# A nanobody against the strands and loops of Mb0899c

The surface that this nanobody covered on Mb0899c, an uncharacterized protein from Mycobacterium bovis, consisted mostly of β-strands, with several loops alongside. It mixed nonpolar side chains, which offered opportunities for packing, with polar and charged groups that could form hydrogen bonds and salt bridges.

Target sequence: WLLVRGHGPQQPEISAYSHGHLTRVGPYLYCNVVDLDDCQTPQAQGELPVSERYPVQLSVPEVISRAPWRLLQVYQDPANTTSTLFRPDTRLAVTIPTVDPQRGRLTGIVVQLLTLVVDHSGELRDVPHAEWSVRLIF

Starting nanobody sequence: QLQLVESGGGLVQAGGSLRLSCTASGSSYKMGWFRQGPGKEREFVASIIVASGRTYYADSVKGRFTISRDNAKNTLYLQMNSLKSEDTAVYYCAAKLVPLLELGYDHWGKGTRVTVSS

All structures and binding outcomes here were predictions, with no experimental measurements behind them. Residues were numbered sequentially along each chain, without an antibody numbering scheme. Each mutant was made from, and compared with, the best design so far, called the template. The first template was the starting nanobody, which could not be placed on the target with confidence.

## CDR3 and the other binding loops

Leu101→Pro, in the nanobody's third complementarity-determining region (CDR3), was predicted to improve binding slightly. A defined complex emerged, in which Pro101 rested against target Tyr28 and Gln45. Proline restricts backbone rotation, so it may have held the loop in a shape suited to this surface. The mutant became the template.

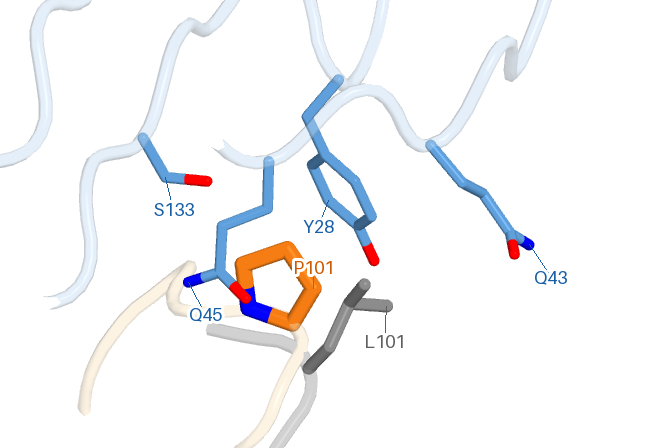
Leu101→Pro near target Tyr28, Gln43, Gln45 and Ser133, with the old side chain in gray, the new one in orange and target residues in blue. Each close-up shows one of several predicted models, with close polar atoms joined by dashes; a bond that most other predictions lack is treated as absent in the text.

Ser52→Thr + Leu100→Ile, which altered CDR2 and CDR3 together, reduced predicted binding. In the template, Ser52 had no stable partner, whereas Leu100 lay against target Val74, Gly108 and Val110. The mutant could not be positioned reliably and was set aside. Isoleucine branches closer to the backbone than leucine and may have fitted that nonpolar patch poorly, although this mutant alone could not separate the two substitutions.

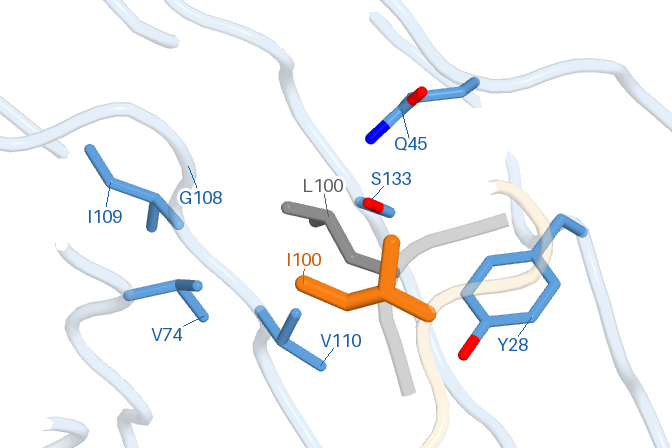
Leu100→Ile among target residues including Val74, Gly108 and Val110.

Pro101→Phe was predicted to impair binding. Proline's packing against target Tyr28 and Gln45 gave way to an uncertain binding mode. Phenylalanine offered more nonpolar surface, but its large, rigid ring may have been hard to accommodate. Pro101 was retained.

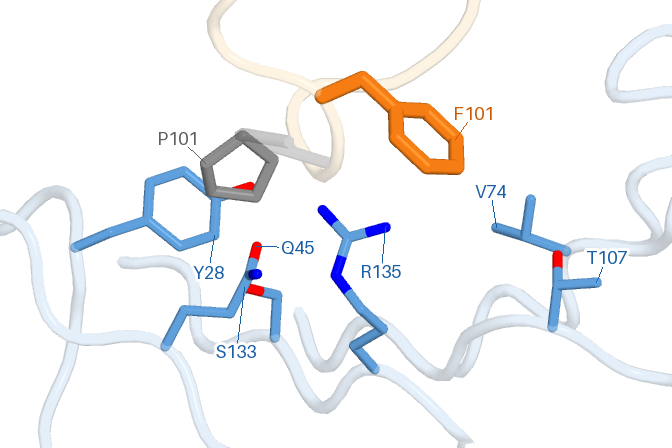
Pro101→Phe with nearby target residues, including Tyr28, Gln45 and Ser133.

With Tyr29→Arg in CDR1, predicted binding was reduced. Tyr29 had both hydrogen-bonded to target Glu131 and packed against it. Although arginine can pair with glutamate, no dependable complex was obtained, suggesting that the shape and reach of tyrosine mattered more than an opposite charge. The template kept Tyr29.

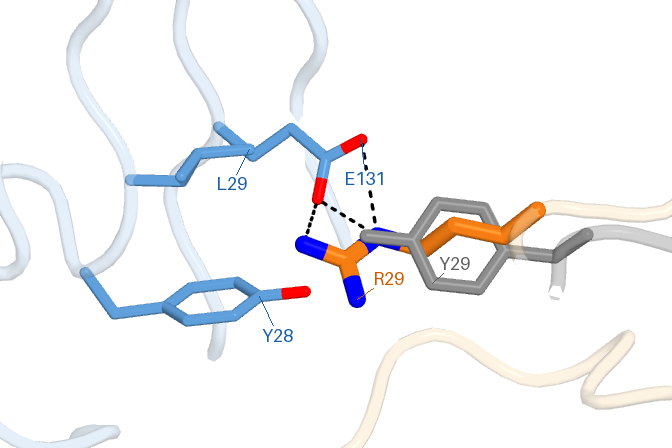
Tyr29→Arg beside target Tyr28, Leu29 and Glu131.

The CDR3 substitution Glu102→His improved predicted binding and was carried forward. Glutamate had formed a hydrogen bond with target Gln45 and packed against target Arg135. Histidine preserved these interactions and also packed against Gln45. Its ring combines hydrogen-bonding nitrogens with a flat face, which plausibly let it serve both purposes at this polar site.

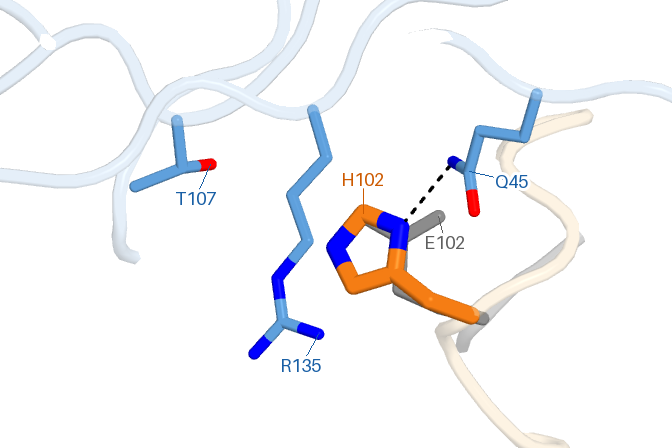
Glu102→His with target Gln45, Thr107 and Arg135.

## CDR2 and the center of CDR3

Gly53→Arg, in CDR2, gave a slight improvement in predicted binding. Glycine had made no persistent contact, and the new arginine lay near target Arg125. Like charges ordinarily repel, so the contacts did not explain the gain. Arg53 entered the template.

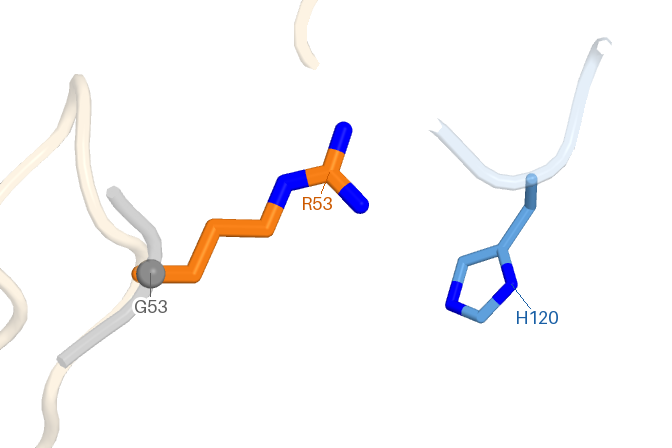
Gly53→Arg shown with target His120.

Pro99→Thr + Pro101→Tyr was predicted to impair binding severely. Pro99 had packed against target Leu72 and Val110 while its backbone hydrogen-bonded to target Tyr28, and Pro101 had met target Tyr28 and Gln45. With both replaced, the nanobody had no well-defined placement. Greater loop flexibility, lost packing or the aromatic ring could each have contributed, and neither substitution could be singled out. Both prolines stayed.

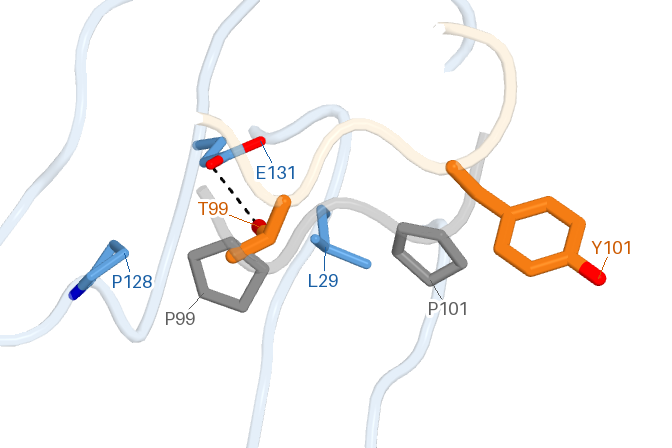
Pro99→Thr + Pro101→Tyr near target Leu29, Pro128 and Glu131, with the old binder laid onto the new pose.

Predicted binding was essentially unchanged by Ala51→Tyr in CDR2. Alanine's backbone hydrogen bond to target Arg125 was replaced by packing against target Pro128 and a hydrogen bond to target Glu131. Elsewhere, binder Arg54 gained a hydrogen bond to the backbone of target Leu36, and binder Arg53 no longer sat near Arg125, but binder Tyr29 lost its own bond to Glu131. The gains and losses may have canceled, and the substitution was not adopted.

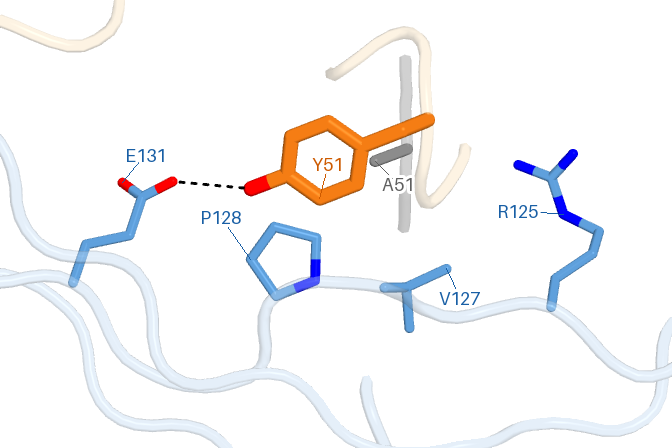
Ala51→Tyr with target Arg125, Val127, Pro128 and Glu131.

Pro99→Ile greatly reduced predicted binding. The nanobody adopted a different pose: where proline had engaged target Tyr28, Leu72 and Val110, isoleucine lay against target Leu29, Pro128 and Glu131, with a backbone hydrogen bond to Glu131. Nonpolar character alone therefore seemed insufficient here, and proline's compact ring or backbone constraint probably supported the original arrangement. Pro99 remained.

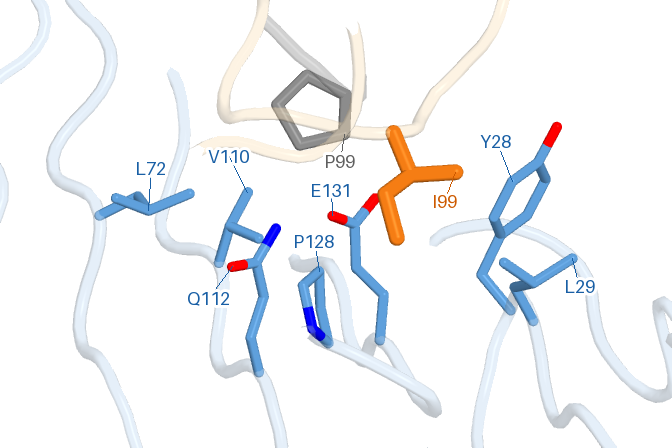
Pro99→Ile with target residues including Tyr28, Leu29, Leu72, Val110, Pro128 and Glu131.

## The C-terminal side of CDR3

A large reduction in predicted binding followed His102→Leu, which was discarded. Histidine had hydrogen-bonded to target Gln45 and packed against both it and target Arg135, whereas the leucine mutant yielded no convincing complex. Leucine is of broadly similar size but its side chain cannot form hydrogen bonds, which probably made it a poor partner for these polar residues.

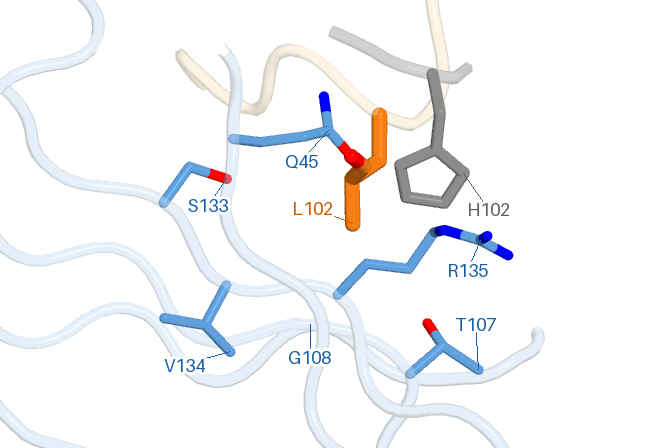
His102→Leu amid target residues including Gln45, Ser133 and Arg135.

The reversion His102→Glu was predicted to impair binding greatly. Glutamate kept the hydrogen bond to target Gln45 and the contact with target Arg135, but no longer packed against Gln45. Binder Leu97 and Leu100 also lost contact with target Pro78 and Gly108, respectively. New packing of binder Ala51, Arg53 and Leu103 against target Val127, His120 and Pro78, in that order, did not compensate. Taken with the leucine mutant, this suggested that the site favored ring packing and hydrogen bonding together, and His102 stayed.

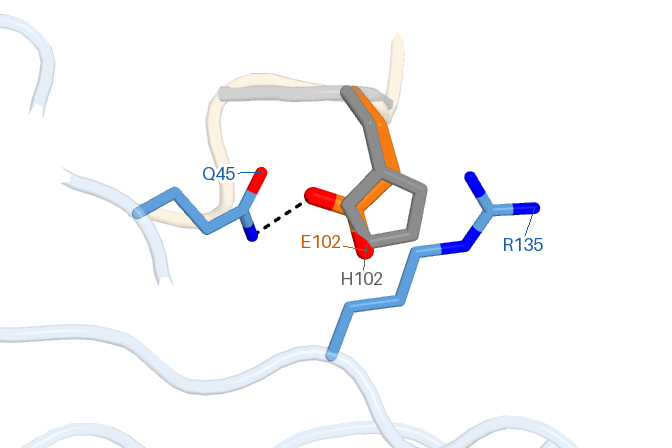
His102→Glu beside target Gln45 and Arg135.

Leu103→Val reduced predicted binding and was not kept. Leucine had only grazed target Pro78, and the shorter valine found no lasting partner. Binder Ala51 and Ser52 gained packing against target Pro128 and Leu36, respectively, while His102 lost its packing against target Gln45. The cost may thus have been indirect, since a residue with little target contact can still position its neighbors.

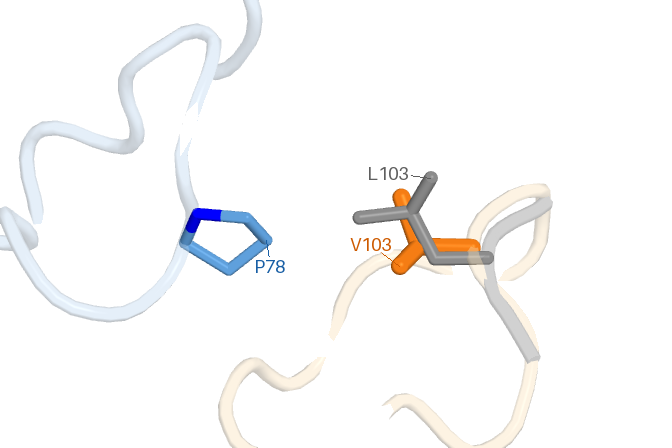
Leu103→Val shown with target Pro78.

## CDR2 and its neighboring target residues

Arg54→Met was predicted to impair binding. Arginine had lain against Asp37 and Cys39 in a target loop; methionine kept Cys39 but exchanged Asp37 for target Leu29. Binder Ala51 gained contact with target Val127 and Pro128, and binder Arg53 left target Arg125 for His120. In CDR3, Leu97 and His102 lost their respective packing against target Pro78 and Gln45. A positive side chain probably suited the acidic Asp37 better, though these wider shifts may also have mattered. Arg54 was retained.

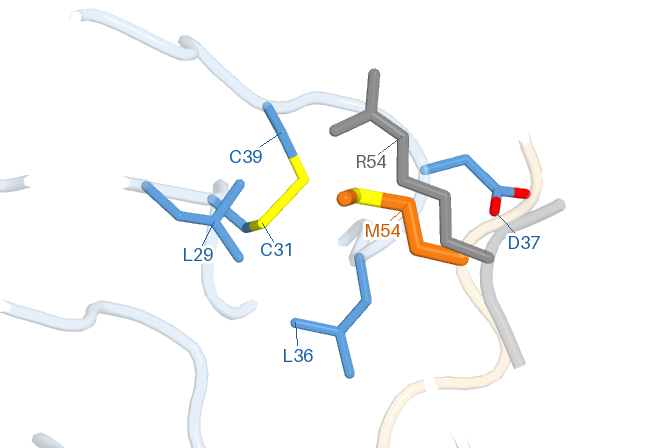
Arg54→Met with target Leu29, Cys31, Leu36, Asp37 and Cys39.

Ala51→Asp left predicted binding about the same. The backbone hydrogen bond to target Arg125 survived, as might be expected of an interaction that needs no particular side chain, and binder Arg54 gained a hydrogen bond to the backbone of target Leu36. The new carboxylate itself found no partner, and the template kept alanine.

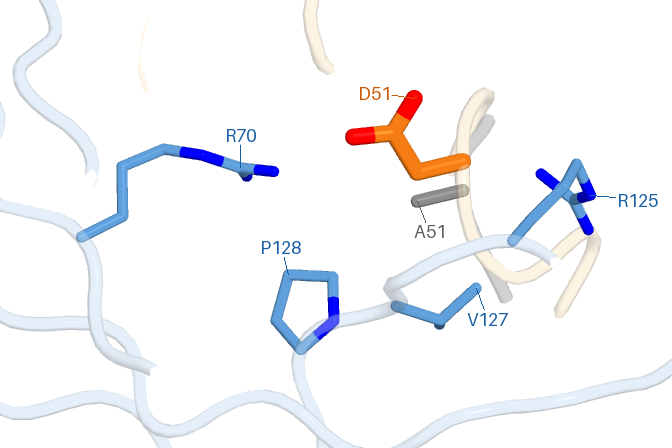
Ala51→Asp near target Arg70, Arg125, Val127 and Pro128.

When Ser52→Thr was made alone, predicted binding was effectively unchanged. A glancing contact with target Val127 became an equally faint one with target Pro128. Binder Ala51 gained packing against both, binder Tyr29 lost its hydrogen bond to target Glu131, and binder Arg53 moved away from target Arg125. Serine stayed. The tolerance of threonine pointed to Leu100→Ile as the likelier cause of the earlier double mutant's decline, although the template had changed in between.

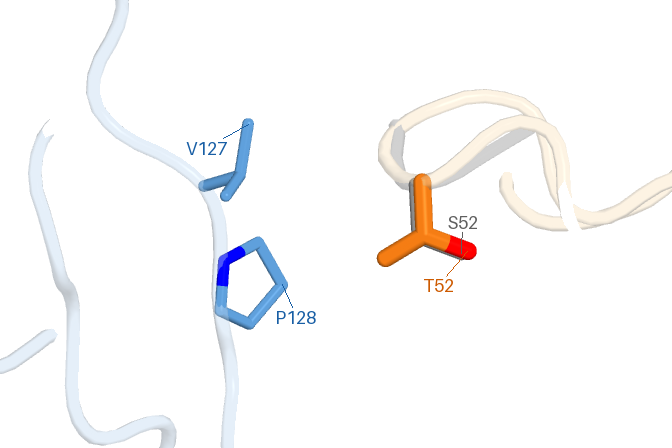
Ser52→Thr beside target Val127 and Pro128.

## Across the CDR2 and CDR3 surface

Predicted binding was improved by Ala51→Glu + Pro101→Arg, and this mutant became the template. Position 51 exchanged its backbone hydrogen bond to target Arg125 for a salt bridge with target Arg70 and packing against target Pro128. Glutamate is one methylene longer than aspartate, which may explain why it reached Arg70 when aspartate had not.

Arg101 gave up proline's contact with target Tyr28 but still packed against target Gln45 and added a backbone hydrogen bond to it, while binder His102 ceased packing there. Proline was thus dispensable at 101 in this setting, and a long, flexible side chain could be accommodated. Neither substitution was tested alone, so the gain could be assigned only to the pair.

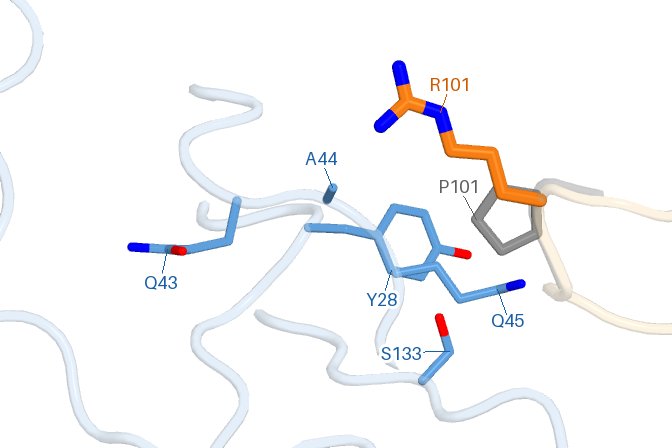
Pro101→Arg with target Tyr28, Gln43, Ala44, Gln45 and Ser133.

Val98→Gln, in CDR3, made no appreciable difference to predicted binding. Valine had touched target Val74, Pro78 and Thr81, of which glutamine kept only Val74, and binder Pro99 lost its backbone hydrogen bond to target Tyr28. In return, binder Arg101 formed a salt bridge with target Glu131, and binder Arg54 and Asp106 packed against target Leu29 and Pro78, respectively. These changes apparently balanced, and Val98 was kept.

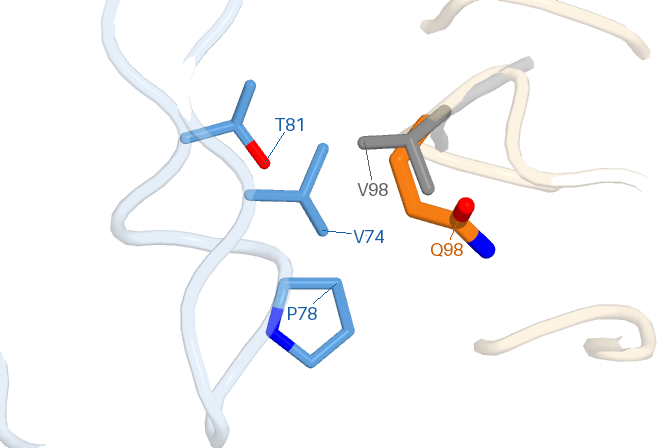
Val98→Gln near target Val74, Pro78 and Thr81.

## The interface as a whole

The best design of the series differed from the start by Ala51→Glu + Gly53→Arg + Leu101→Arg + Glu102→His. Its predicted binding was greatly improved over that of the starting nanobody, and its interface was modeled with moderate confidence.

Best design sequence: QLQLVESGGGLVQAGGSLRLSCTASGSSYKMGWFRQGPGKEREFVASIIVESRRTYYADSVKGRFTISRDNAKNTLYLQMNSLKSEDTAVYYCAAKLVPLRHLGYDHWGKGTRVTVSS

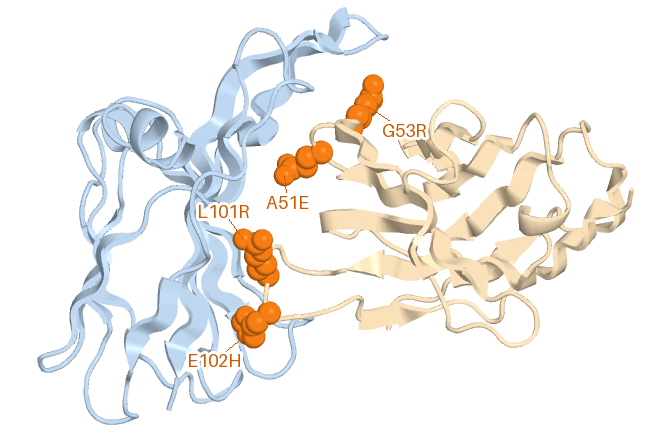
The whole final complex, with the target in pale blue, the binder in pale orange and side chains that differ from the start as orange spheres.

The predictions favored a nonpolar stretch of CDR3 laid across the target's strands and an adjoining loop. Binder Leu97 and Val98 covered the region around target Pro78, Pro99 met target Leu72 and Val110, and Leu100 met target Val74, Gly108 and Val110. Shape appeared important for proline at 99 and probably for leucine at 100, whereas position 98 tolerated glutamine.

Around that stretch, the predictions favored polar side chains matched to their partners: histidine at binder position 102 for target Gln45 and Arg135, tyrosine at 29 for target Glu131, and arginine at 54 for the target loop at Asp37. Glutamate at 51, reaching target Arg70, was favored in combination with arginine at 101 against target Gln45, and arginine at 53 brought a small, unexplained benefit. The changes to avoid, by the same predictions, were replacing Pro99, placing phenylalanine at 101, putting leucine or glutamate at 102, shortening Leu103 to valine, and exchanging Tyr29 for arginine or Arg54 for methionine.